The binder covers a strongly acidic face of the acyl carrier protein from Clostridia, where aspartates and glutamates on helices and loops surround a small hydrophobic patch. The binder is an 83-residue minibinder that lays two helices across this surface. All structures and binding outcomes here come from computation, not from experiment.

Target sequence: MFEKIAKIIAEQLEIDDLSNIKPETSIMNDLEADSLDAVEIVMAIEDEFGIEISDEDAEQFKNIGDIARYVESRQA

Starting binder sequence: SSSRKRERRREKLRRSIRRLRRRIARFEAKLEEYIAALAASDDDDDEERYYYARMIARYSRVLALLKERFRNEVAELLEEEEQ

Residues belong to the binder unless marked as the target's. Each trial is built on and compared with the current lead, initially the starting design.

What happens with R23->Y and R26->K, both on helix 1? R23 forms salt bridges with target D37 and E40, while R26 only grazes target Q12, E14 and E40. The calculation strongly disfavors the pair, and the variant cannot be placed reliably. Losing the salt bridges is a plausible cause, though neither substitution is tested alone.

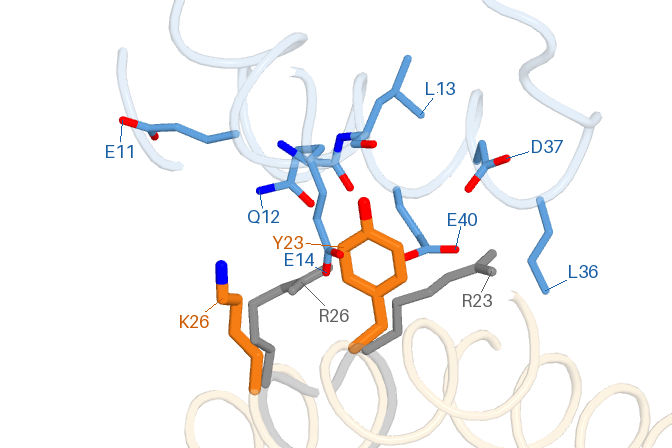
R23->Y and R26->K overlaid on the earlier pose near target Q12, E14, D37 and E40, with old side chains gray, new ones orange and target residues blue. The close-ups each come from a single predicted structure, whose polar contacts are dashed; the discussion ignores those that don't recur across predictions.

What if R26->K comes with R22->L instead? R22, also on helix 1, makes a salt bridge with target loop residue E14. This pair is expected to reduce affinity. L22 finds no lasting contact and K26 just brushes target Q12, so the lost charge pair may be responsible.

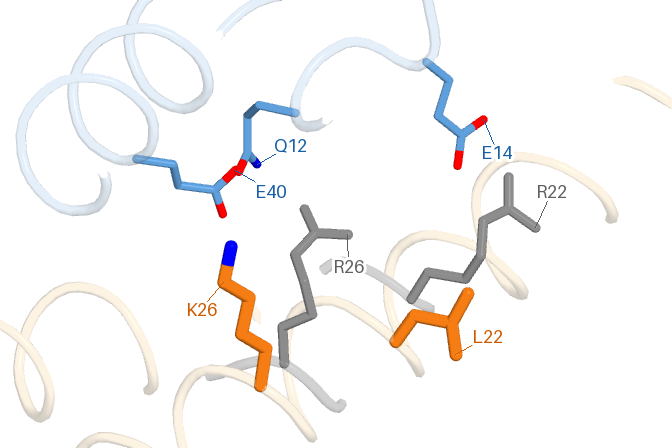
R22->L and R26->K beside target Q12, E14 and E40.

How does R19->Q fare? From helix 1, R19 hydrogen-bonds to the backbone of target Q12, rests against target L13 and E14, and pairs with target D37. The substitution is disfavored by the calculation. Q19 keeps only the contact with target E14, probably because a shorter, neutral side chain lacks arginine's reach and charge.

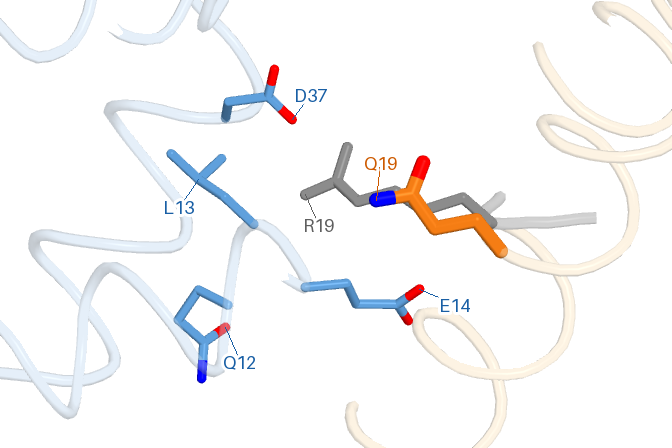
R19->Q with target Q12, L13, E14 and D37.

What does R54->Y do on helix 2? R54 lies against target E52 and forms a salt bridge with it. The substitution is expected to enhance affinity and is carried into the current lead. Y54 sits against target E46 and E52 and hydrogen-bonds to the former. Nearby, Y51 gains a hydrogen bond to the backbone of target E46 and contacts with target G50 and I51. The ring seems to seat this part of the helix against the target loop, outweighing the lost salt bridge.

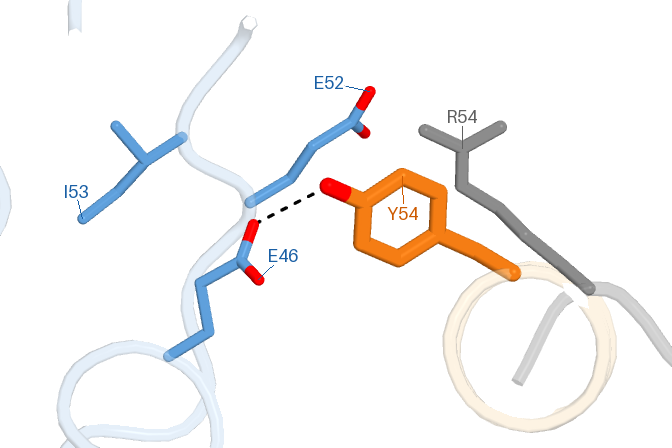
R54->Y with target E46, E52 and I53.

What follows from R19->D with Y34->R? R19 holds target Q12, E14 and D37, while Y34, further along helix 1, hydrogen-bonds to target D47. A large reduction in affinity is expected, and no dependable binding arrangement emerges. Aspartate would probably be repelled by target E14 and D37, although Y34->R may contribute too.

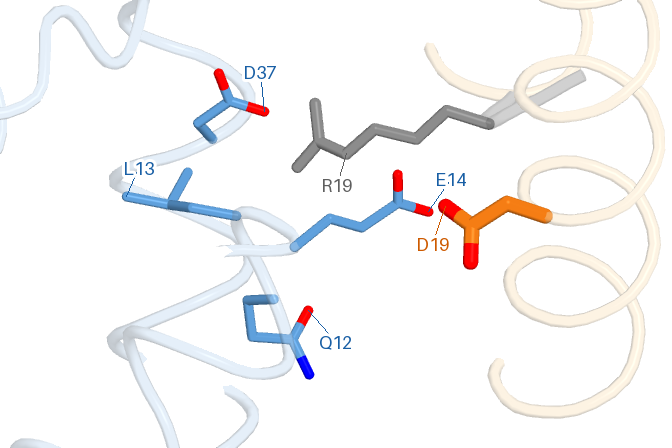
R19->D near target Q12, L13, E14 and D37.

How do Y59->L and V62->W suit the hydrophobic patch? Both original residues, on helix 2, touch target M43. The calculation weighs heavily against them and leaves the binder's position uncertain. Tryptophan may be too bulky for valine's space, and leucine may not replace the tyrosine ring.

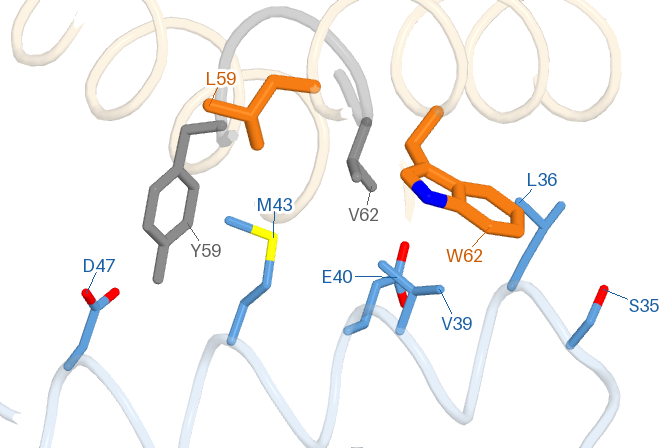
Y59->L and V62->W near target L36, V39, E40 and M43.

What comes of E48->G? E48, on helix 2, has no persistent contact with the target. Predicted affinity is essentially unchanged, and the current lead stays. Glycine makes no lasting contact either, consistent with a position outside the interface.

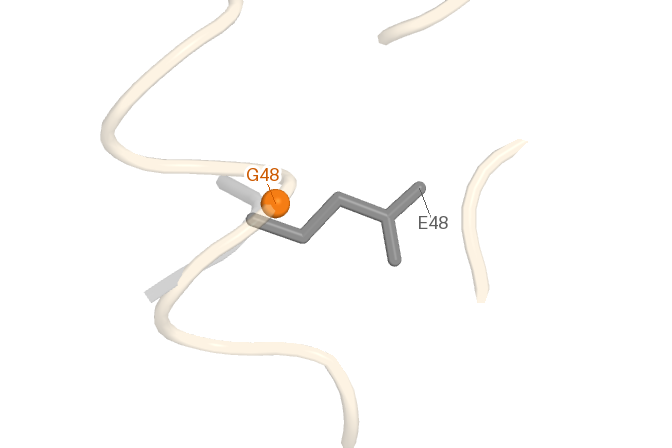
E48->G, with no target residue close enough to draw.

What does adding a hydroxyl through F27->Y do? F27, on helix 1, lies against target E40 and M43. The calculation shows no real preference, so F27 remains. Y27 hydrogen-bonds to target Q12 and E40 but leaves target M43, while Y34 gains packing against target D47. The gains and the loss may cancel.

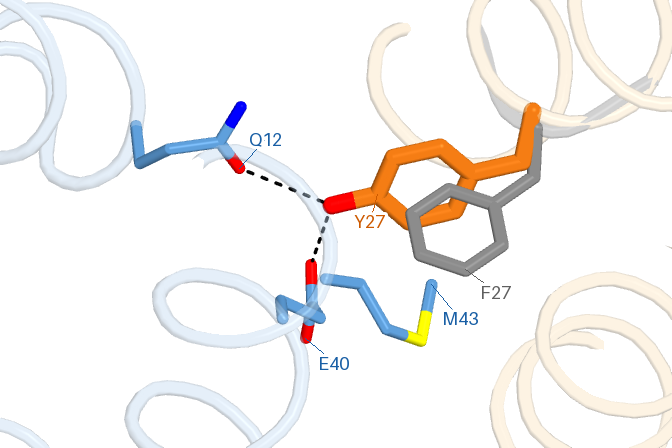
F27->Y with target Q12, E40 and M43.

And F27->N together with R58->H? Like F27, R58 on helix 2 touches target M43, and it also forms salt bridges with target E46 and D55. Affinity is expected to stay about the same, and neither substitution is kept. N27 hydrogen-bonds to target E40, and H58 retains only target M43. New salt bridges from R23 to target D34 and from R26 to target E40, plus Y34 packing against target D47, may offset the losses.

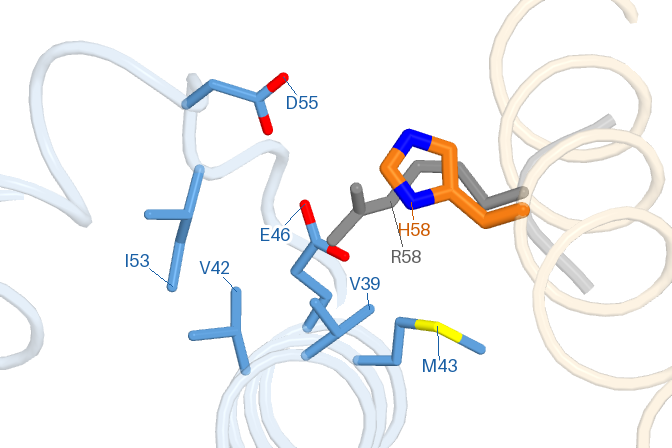
R58->H with target M43, E46 and D55.

What is the effect of R22->H? The arginine pairs with target E14. A reduction in affinity is expected. Histidine, shorter and mostly neutral, hardly reaches that glutamate. Together with the earlier leucine variant, this suggests that the position needs a long, positive side chain.

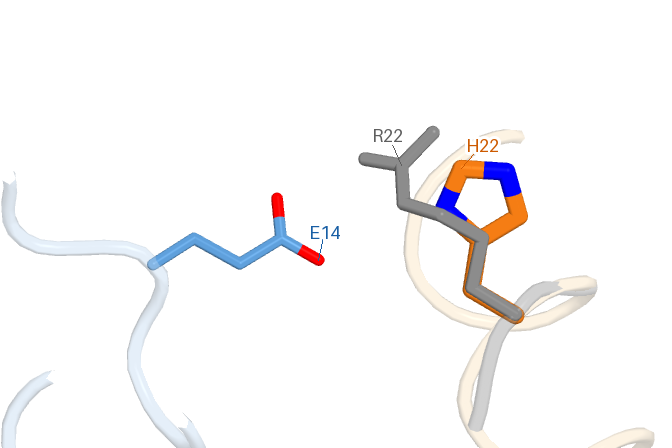
R22->H beside target E14.

How does the design respond to Y51->H and R58->L? Y51 bonds to the backbone of target E46 and covers target G50 and I51, while R58 engages target M43, E46 and D55. The pair is strongly disfavored by the calculation, which yields no trustworthy complex. Since an earlier variant tolerates losing the R58 salt bridges, suspicion falls on Y51->H, though leucine may also sit poorly among acids.

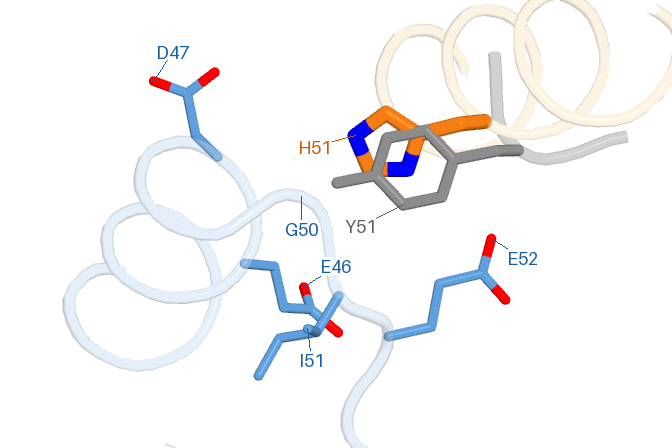
Y51->H near target E46, G50 and I51.

What about Y54->R with V62->F? Y54 contacts target E46 and E52, and V62 touches target M43. Together they are expected to reduce affinity sharply. R54 regains its salt bridge with target E52, F62 spreads over target L36, V39, E40 and M43, and Y59 bonds to the backbone of target M43. However, Y51 loses target E46 and I51, and M55 loses target D47. Undoing the favored tyrosine probably explains part of the drop, and the wider contacts of F62 do not rescue it.

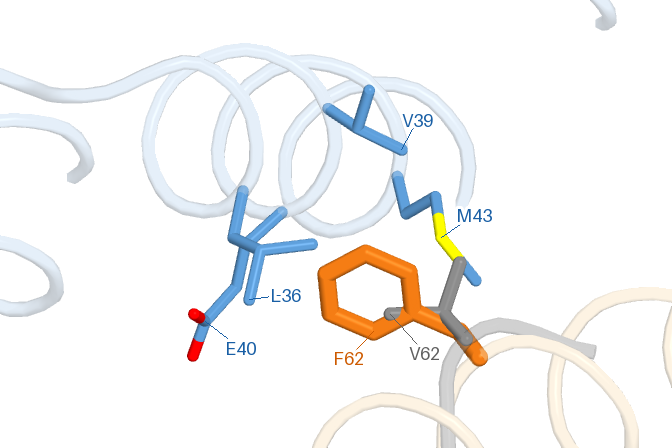
V62->F with target L36, V39, E40 and M43.

What if Y51->H is paired with L65->W? Y51 lies on the target loop at G50 and I51, while L65, on helix 2, only skims target L36 in the current lead. The calculation disfavors this by a wide margin. W65 settles against target L36 and Y34 against target D47, but H51 keeps only target G50, and Y54 no longer packs against target E46. A loosened hold on the loop would fit both H51 variants, though neither isolates that substitution.

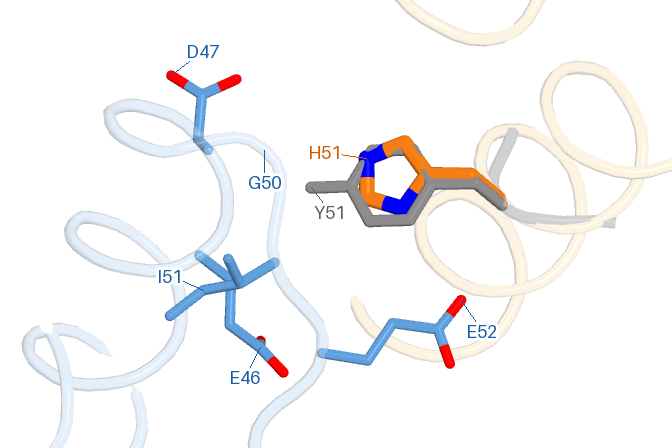
Y51->H with target E46, G50, I51 and E52.

How do R19->V and F27->M fare? R19 reaches target Q12, E14 and D37, and F27 covers target E40 and M43. Expected affinity falls steeply. M27 preserves the phenylalanine's contacts, whereas V19 merely grazes target E14, making position 19 the likelier cause.

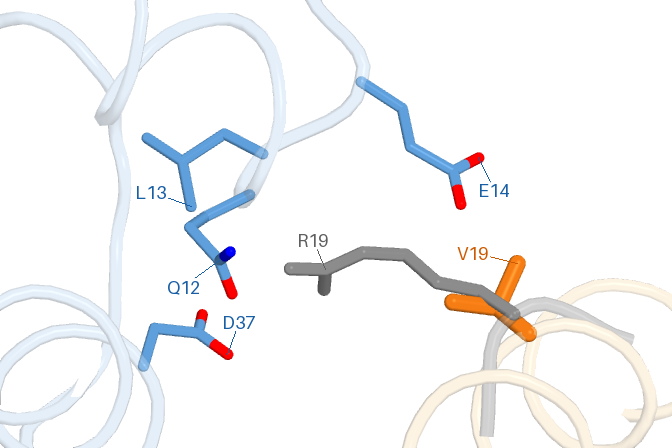
R19->V with target Q12, L13, E14 and D37.

What do Y50->H and R58->K bring on helix 2? Y50 scarcely meets target E52, while R58 touches target M43 and pairs with target E46 and D55. The calculation favors the combination, and both substitutions join the current lead. H50 hydrogen-bonds to target E52. K58 gives up target D55 but lies along target M43 and E46, keeping the salt bridge to the latter, and Y54 gains a hydrogen bond to the backbone of target I53. The smaller side chains may allow a closer fit, but the credit cannot be divided between them.

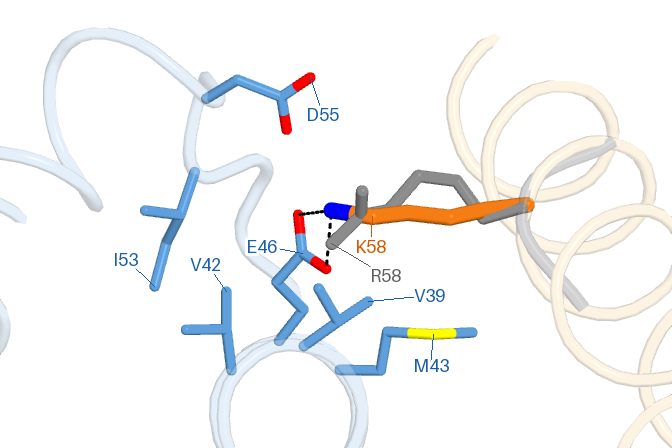
R58->K with target M43, E46, I53 and D55.

What results from R19->E with Y54->R? R19 still engages target Q12, E14 and D37, and Y54 now contacts target E46, E52 and I53. The pair is expected to reduce affinity greatly. E19 puts a negative charge beside target E14. R54 pairs with target E52, but H50 loses its hydrogen bond there and M55 loses target D47. Repulsion and a poorer fit at the loop probably both contribute.

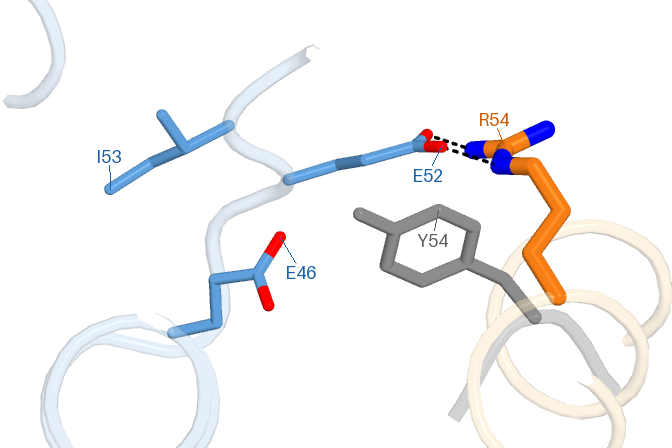
Y54->R with target E46, E52 and I53.

The best design overall carries R54->Y, Y50->H and R58->K. It is strongly favored over the start by the calculation, and its interface is predicted with confidence.

Final binder sequence: SSSRKRERRREKLRRSIRRLRRRIARFEAKLEEYIAALAASDDDDDEERHYYAYMIAKYSRVLALLKERFRNEVAELLEEEEQ

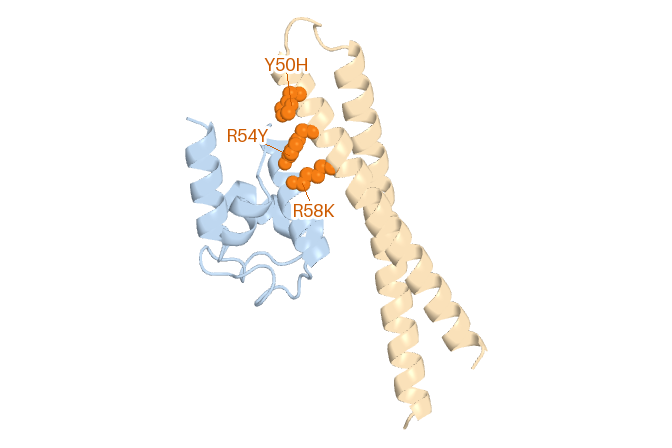
The final complex, with the target pale blue, the binder pale orange and side chains that differ from the start as orange spheres.

Against this target, the predictions favor long, positive side chains on helix 1: R19, R22 and R23 facing target E14, D37 and E40. Position 27 appears more flexible, accepting tyrosine as well as phenylalanine. K30 and Y34 meet target D47, and R69 on helix 2 meets target D34, though none is tested alone.

On helix 2, they favor tyrosines at 51 and 54, which combine ring packing with hydrogen bonds around target E46 and the following loop, supported by H50 and K58 together. Y59, V62, L65 and L66 supply nonpolar cover for target M43 and L36. The predictions argue against neutral or acidic residues at 19, against removing the charge at 22, and against arginine at 54 despite the acidic surroundings. Less certainly, since the evidence comes from paired substitutions, they also discourage replacing R23 or Y51 and putting large aromatic residues at 62.